The target is a carbonic anhydrase from Mucoromycotina.

Target sequence: MFPATTEFDPQRFAKDPQSNKDDKTYKESTTMEPLVLTSQNSNANNDEDCHCGTPATISRFDPNDSSLDGLLMNNRRWVNSIIREDPLFFKNIALRQEPKLLWIGCSDSRAPANQLVQLGPGEIFVHRNIANVVNHSDLNCLSVIQYAVEVLKVEHIIVCGHYNCGGVAAAYGKQQYGLIDNWLRNIKDVYRLHQQELEELDNEEDRIRKLVELNAINSAKNVCHSTIVQNAWKNGRALTVHAWAYAIEDGLVRKLDWSVDNNTTLQHIYHH

Starting minibinder: SNLTKKEIFENVDDIDDQFFDLYDAAPSAEVYKLYEDFTDKIIDGYRKEDLDEQEDAIDEAYEKIREYKERNR

Predicted complex (target, then binder):
Amino acid sequence: MFPATTEFDPQRFAKDPQSNKDDKTYKESTTMEPLVLTSQNSNANNDEDCHCGTPATISRFDPNDSSLDGLLMNNRRWVNSIIREDPLFFKNIALRQEPKLLWIGCSDSRAPANQLVQLGPGEIFVHRNIANVVNHSDLNCLSVIQYAVEVLKVEHIIVCGHYNCGGVAAAYGKQQYGLIDNWLRNIKDVYRLHQQELEELDNEEDRIRKLVELNAINSAKNVCHSTIVQNAWKNGRALTVHAWAYAIEDGLVRKLDWSVDNNTTLQHIYHH
Amino acid sequence: SNLTKKEIFENVDDIDDQFFDLYDAAPSAEVYKLYEDFTDKIIDGYRKEDLDEQEDAIDEAYEKIREYKERNR
């Protein structure tokens, strides 16, 4: 039996308002009008008897409505709000997409790419997975990178991690989850690579927050090391890879001061 | 058309809110279908840039909302 480290409870980091609300806090459907402004619970819309004097700040998703038609109503309102300002919007984006940006982020429901940076349909290409991992054997992520770089000709790739990431916390801890544990090994490998730096931090919360940052930077390095990015730079393409982190508790993204646009800082064994 | 573009937007916002209030209070396929019909017509009016068609969609939506509320009081 291996000696146990301090047992980790991933729910300690997942104070998730979603368990309190099956709500509409995340809506990728709204690009012209920020989700905050369209929370749909404006009191000007309700008569005087709406919910016994409590403003309805609840989700626009009703979990007791198995039809899901409320989501289709949300979609139609969003489409209407766009078309009334620009009748050709959807016709134009159907003709072509020309995003300058690829976002690689976490699947966490609290970290929606488009909303975090206020970009709409056609403006950002997006890949999301558990803990924003870029793995050299993951053809799913690599195919997204190839399409973004070679077909769409993006000029920036942002790997954006987030603090209070359940996948990072789970990788740090000892609980077993089954199949996903193999995915989490990618994050444990990042821990191992930075073990001395991480273990110099005095407490577990600081270690996990640092691991979030190191994991995002490691994924950004792996984007740069990919044959796709190496070929793009060899061919003279202007392409920058960035590592960012999002803090759920304040809603702000921030740069991790890691940004690379050529091979100068990368180990020569990856260079094309 | 008797309505300005601004007045059309204000009425559409009000209609949206009334349909959402009806659906949130009692989800139903009928409320969804009425909203679907409204949004199909108003979107078509926007794409054609036809203010009369937009005003007609608004008038019909208010009538449908009134009729629904009366049936479900």

The structures, and the binding outcomes drawn from them, are computed rather than measured.

The first design swaps binder phenylalanine 19 to tyrosine, and predicted binding is about as strong as in the starting baseline. Either ring, on helix 1, only grazes target Met73, so the added hydroxyl seems to have little to do. The swap is not kept.

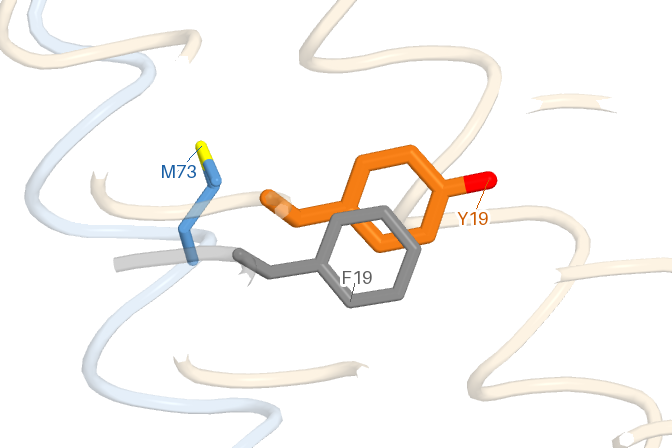
Phenylalanine 19 to tyrosine beside target Met73, with the old side chain gray, the new one orange and the target blue. Here and below, any dashes link polar atoms that lie close in one sampled model; the description keeps to bonds found in a majority of the models.

Binder isoleucine 43 to valine is flagged for a predicted affinity loss and is dropped. Isoleucine rests against target Asn80 and Ile83 from helix 2, while the variant cannot be placed reliably. Valine, one carbon smaller, may fall short of that surface.

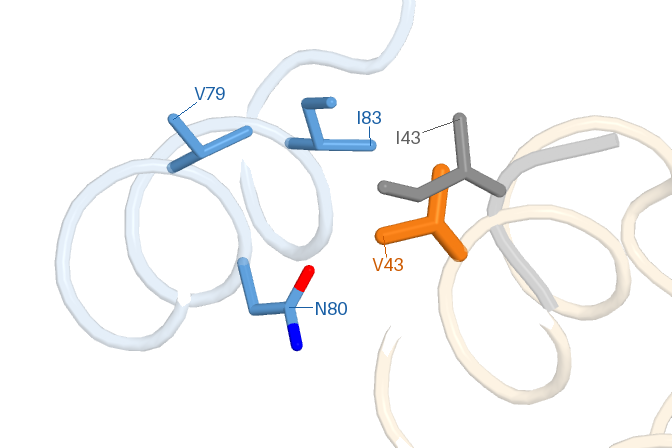
Isoleucine 43 to valine, with target Val79, Asn80 and Ile83.

Between the baseline and a design swapping binder threonine 39 to valine, the better predicted binder is the baseline. This helix 2 threonine lies against target Arg76 and hydrogen-bonds to it. Valine is similar in shape but lacks the hydroxyl, a plausible cause, although the variant's position is uncertain.

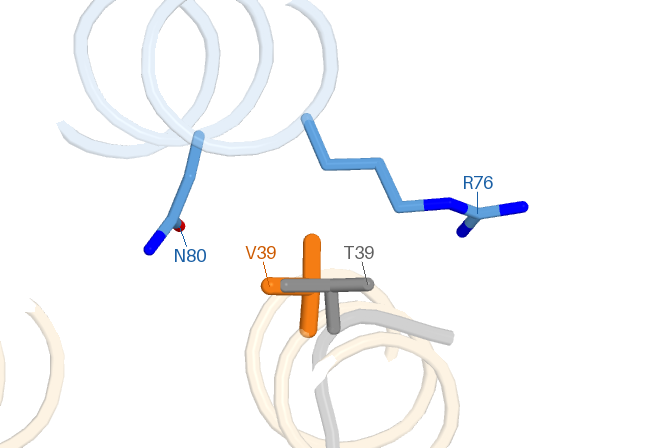
Threonine 39 to valine, with target Arg76 and Asn80.

The next design swaps binder aspartate 16 to asparagine, phenylalanine 19 to tyrosine and tyrosine 35 to valine. Against the baseline, it loses heavily on predicted affinity. Binder Asp16 normally meets target Arg77, and binder Tyr35 meets target Met73; the variant gives no dependable arrangement. Since the swap at 19 is neutral alone, the lost charge or the lost ring is the likelier cause.

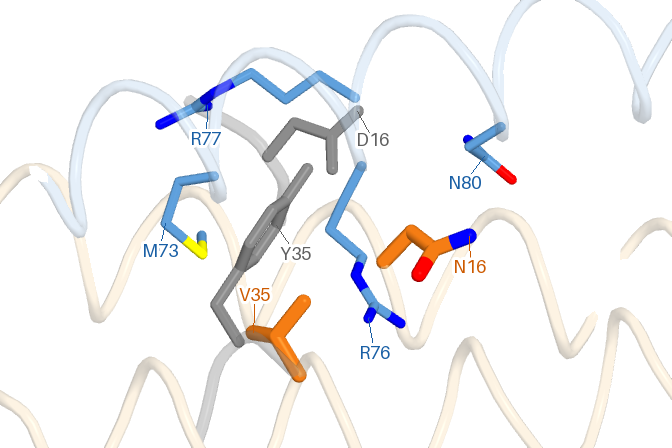
Tyrosine 35 to valine and aspartate 16 to asparagine, with target Met73, Arg76, Arg77 and Asn80.

Should the binder carry aspartate 24 to tyrosine, its affinity is expected to rise. The helix 1 aspartate has no lasting partner, whereas tyrosine reaches Arg60 in a target loop. An aromatic ring offers arginine a broad face to lie against, which probably extends the interface. This becomes the baseline.

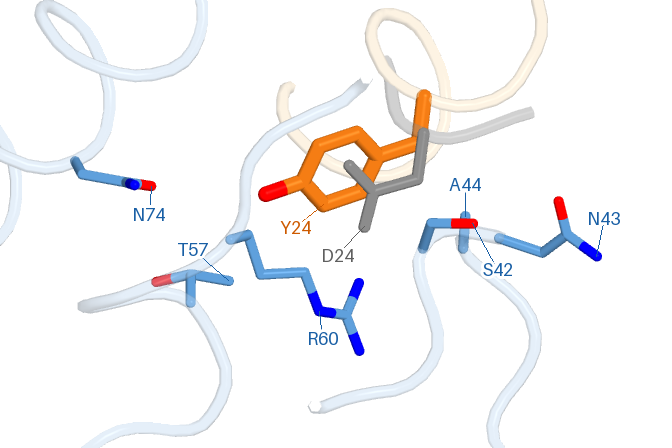
Aspartate 24 to tyrosine, with target Ser42, Asn43, Ala44, Thr57, Arg60 and Asn74.

With phenylalanine 9 to tryptophan, on helix 1, the design is modelled as a weaker binder. The larger ring keeps the contact with target Arg84 and adds target Glu85, while binder Tyr24 picks up target Asp62. These added contacts do not explain the loss, and the baseline stays.

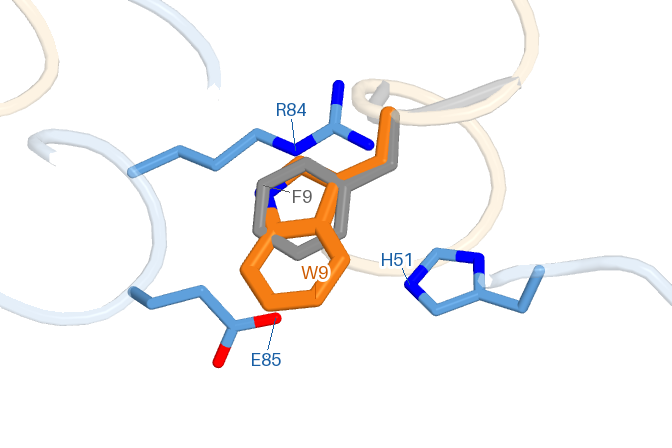
Phenylalanine 9 to tryptophan, with the old binder overlaid on the new pose near target His51, Arg84 and Glu85.

With binder aspartate 16 to glutamate and arginine 47 to glutamine, predicted binding is stronger than in the baseline. Glutamate keeps the salt bridge that aspartate makes to target Arg77 and, one carbon longer, also hydrogen-bonds to target Asn80. On helix 2, arginine leans on target Ile83, whereas glutamine only brushes target Ile83 and Pro87. The binder shifts, and its Tyr35 gains a hydrogen bond to the backbone of target Arg77. The new bonds may account for the gain, though neither swap is tested alone. Both are kept.

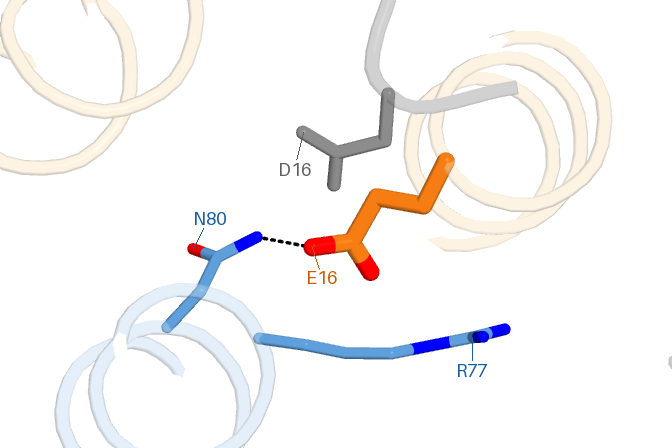
Aspartate 16 to glutamate, with target Arg77 and Asn80.

Binder phenylalanine 9 to valine, tyrosine 24 to phenylalanine and isoleucine 42 to valine are together flagged for little change in predicted affinity. Position 9 still meets target Arg84, and position 42 still skims target Asn80. Binder Phe24 settles against target Arg60 and Gly70, where the tyrosine now only grazes Arg60. The binder moves, however, and its Glu16 and Ile43 lose their hydrogen bond and packing, respectively, with target Asn80. Gains and losses may cancel; the baseline stays.

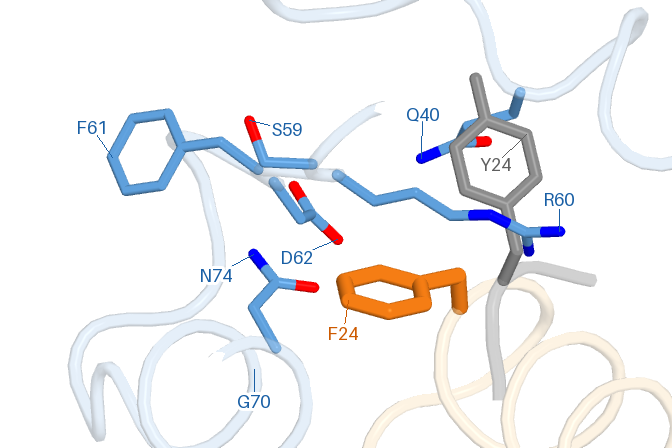
Tyrosine 24 to phenylalanine, with target Gln40, Ser59, Arg60, Phe61, Asp62, Gly70 and Asn74.

Another design swaps binder lysine 5 to arginine, phenylalanine 9 to tryptophan and tyrosine 46 to arginine. Of this and the baseline, the better predicted binder is the variant. Binder Arg5 hydrogen-bonds to the backbone of target Arg84, a residue lysine hardly reaches. Binder Trp9 covers target Asn80 and Ile83 as well as Arg84. Where tyrosine lies against target Ile83 and Arg84, binder Arg46 hydrogen-bonds to their backbones and contacts target Ile83 and Pro87. As the binder shifts, its Ile43 moves from target Asn80 to Val79.

Arginine plausibly suits the end of this target helix, where backbone carbonyls tend to be exposed. Tryptophan is unfavorable alone in the earlier baseline, so any value it has seems to depend on its neighbors. All three swaps are kept.

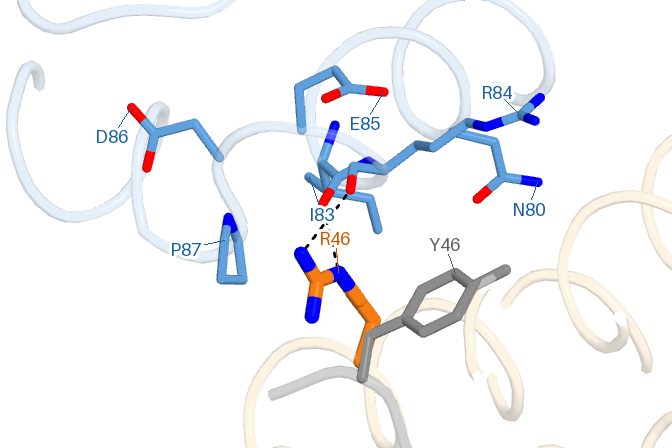
Tyrosine 46 to arginine, with target Asn80, Ile83, Arg84, Glu85, Asp86 and Pro87.

Against this baseline, a binder with tryptophan 9 to aspartate, phenylalanine 20 to tryptophan and tyrosine 23 to leucine loses badly on predicted affinity. Besides removing the ring at 9, it alters binder Phe20, which sits on target Met73, Asn74 and Arg77, and binder Tyr23, which covers target Asp65, Asp69, Gly70 and Met73. Much of helix 1's fit is probably disturbed, but no trustworthy pose emerges and no single swap can be blamed.

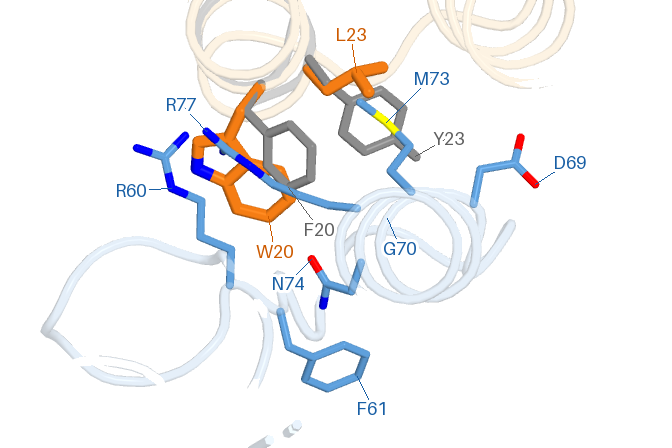
Phenylalanine 20 to tryptophan and tyrosine 23 to leucine, overlaid on the earlier pose with target Arg60, Phe61, Asp69, Gly70, Met73, Asn74 and Arg77.

Should the binder carry valine 12 to glutamine and glutamate 36 to glutamine, its affinity is expected to fall sharply. Position 12 stays marginal, brushing target Arg84 as well as Asn80. Position 36 retains its packing and backbone hydrogen bond with target Arg76 but loses the salt bridge. The binder also shifts: its Trp9 leaves target Asn80, and its Arg46 loses its backbone bonds and nears the like charge of target Arg84. Both the missing acid and the shift may contribute. Neither swap is kept.

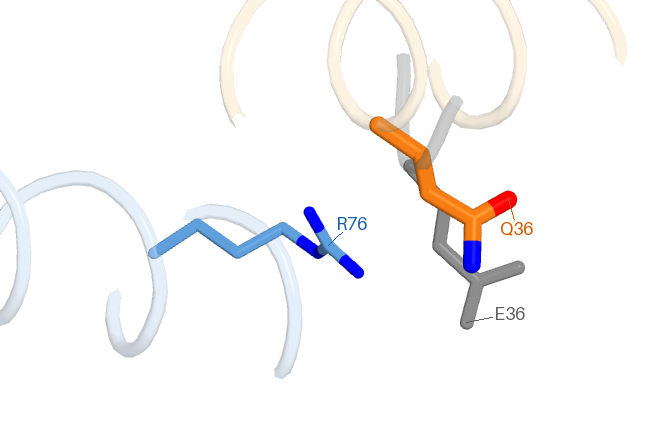
Glutamate 36 to glutamine, with target Arg76.

With glutamate 16 to glutamine, the design behaves as a poorer binder in the prediction and is dropped. The amide still touches target Arg77 and hydrogen-bonds to target Asn80, but the salt bridge to Arg77 is gone, suggesting that charge matters here. Binder Tyr23 also loses its bond to the backbone of target Gly70.

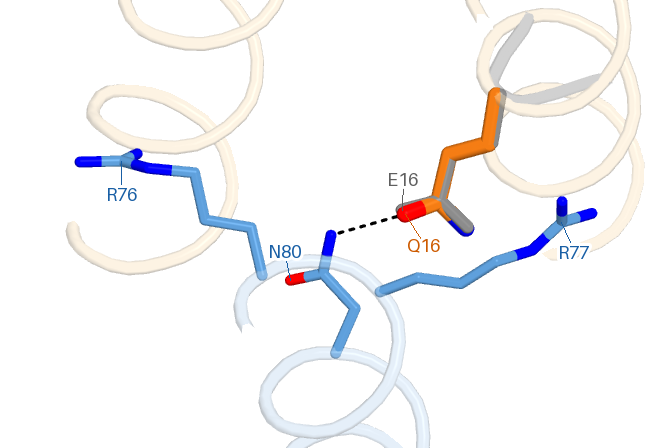
Glutamate 16 to glutamine, with the old binder overlaid on the new pose near target Arg76, Arg77 and Asn80.

With binder arginine 5 to lysine, aspartate 40 to threonine and arginine 46 to leucine, predicted binding is far weaker than in the baseline. Lysine finds no stable partner, and threonine replaces a salt bridge to target Arg76 with a hydrogen bond. Leucine still touches target Ile83, but its side chain cannot bond to the backbone. Binder Trp9 also leaves target Asn80. The polar losses probably add up, and the baseline stays.

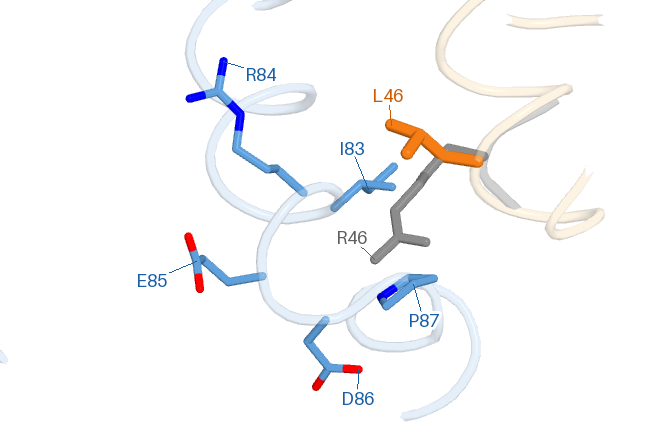
Arginine 46 to leucine, with target Ile83, Arg84, Glu85, Asp86 and Pro87.

Binder alanine 61 to threonine is flagged as roughly neutral for predicted affinity. Neither residue engages the target steadily from helix 3, which is probably why. The swap is not kept.

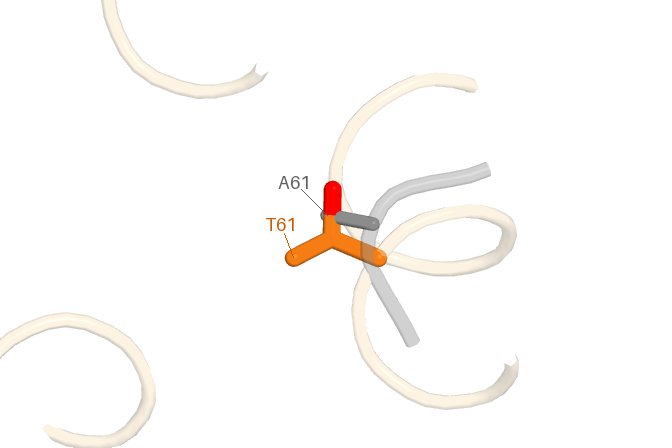
Alanine 61 to threonine, with no target residue near enough to draw.

Between the baseline and a design swapping binder tyrosine 23 to tryptophan, neither is predicted to bind clearly better. Both rings cover target Asp65, Asp69, Gly70 and Met73. Tryptophan gives up hydrogen bonds to target Asp65, Ser67 and the Gly70 backbone, and binder Tyr24 loses one it has acquired to the backbone of target Arg60. Aromatic packing may therefore count for more than the hydroxyl at 23. Tyrosine stays.

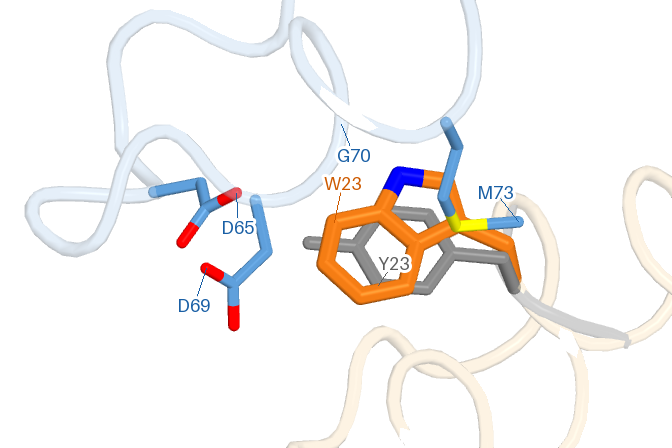
Tyrosine 23 to tryptophan, with the old binder overlaid on the new pose near target Asp65, Asp69, Gly70 and Met73.

Against the baseline, binder proline 27 to leucine wins on predicted affinity. From the loop after helix 1, proline only skims target Asp62 and Asp65. Leucine projects further and rests on target Asn64 and Asp65, likely filling space at the interface's edge. The swap is kept.

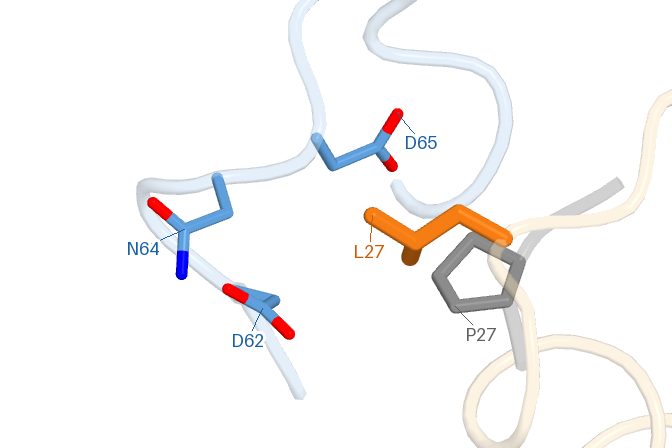
Proline 27 to leucine, with target Asp62, Asn64 and Asp65.

Should the binder carry glutamate 16 to aspartate and arginine 46 to tyrosine, its affinity is expected to drop steeply. Aspartate keeps the salt bridge to target Arg77 but loses the bond to target Asn80. Tyrosine lies against target Ile83, Arg84 and Pro87, keeping the backbone bond to Arg84 but not to Ile83. Binder Trp9 leaves target Ile83, and binder Tyr35 loses its bond to target Arg77. These reversions appear to undo earlier gains, in unknown shares, and are dropped.

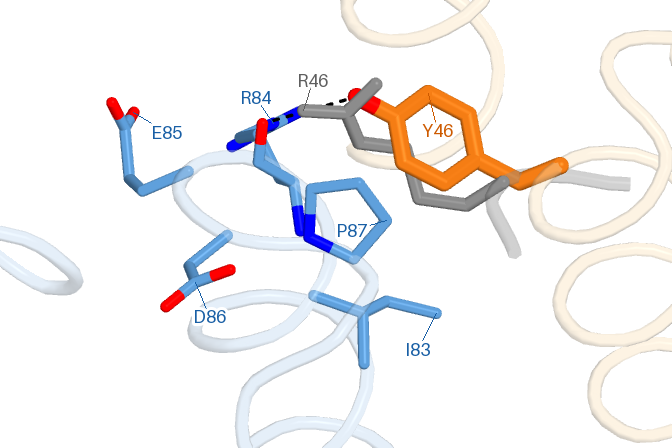
Arginine 46 to tyrosine, with target Ile83, Arg84, Glu85, Asp86 and Pro87.

The best design overall carries Arg5, Trp9, Glu16, Tyr24, Leu27, Arg46 and Gln47, and is predicted to bind far better than the start.

Final sequence: SNLTRKEIWENVDDIEDQFFDLYYAALSAEVYKLYEDFTDKIIDGRQKEDLDEQEDAIDEAYEKIREYKERNR

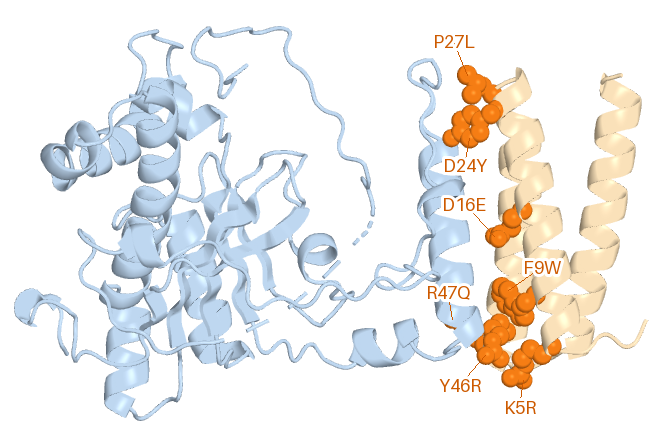
The final complex, with the target pale blue, the binder pale orange and side chains that differ from the start as orange spheres.

The predictions favor a binder that meets the target's arginines with acids: Glu36 and Asp40 at target Arg76, Glu16 and Asp17 at target Arg77, and Asp13 at target Arg84. Position 16 seems best served by both charge and reach, and position 39 by a hydroxyl. Binder aromatics at 20, 23, 32 and 35 surround target Met73, with tryptophan tolerated at 23.

At one edge, the predictions favor an aromatic at binder position 24 and leucine at 27 against the target's loop. At the other, they favor binder Ile43, along with Arg46 bonding to the target backbone in the company of Arg5 and Trp9. They disfavor neutralizing the interface acids, shortening binder Ile43, removing the hydroxyl of binder Thr39 or replacing several helix 1 aromatics at the interface core together.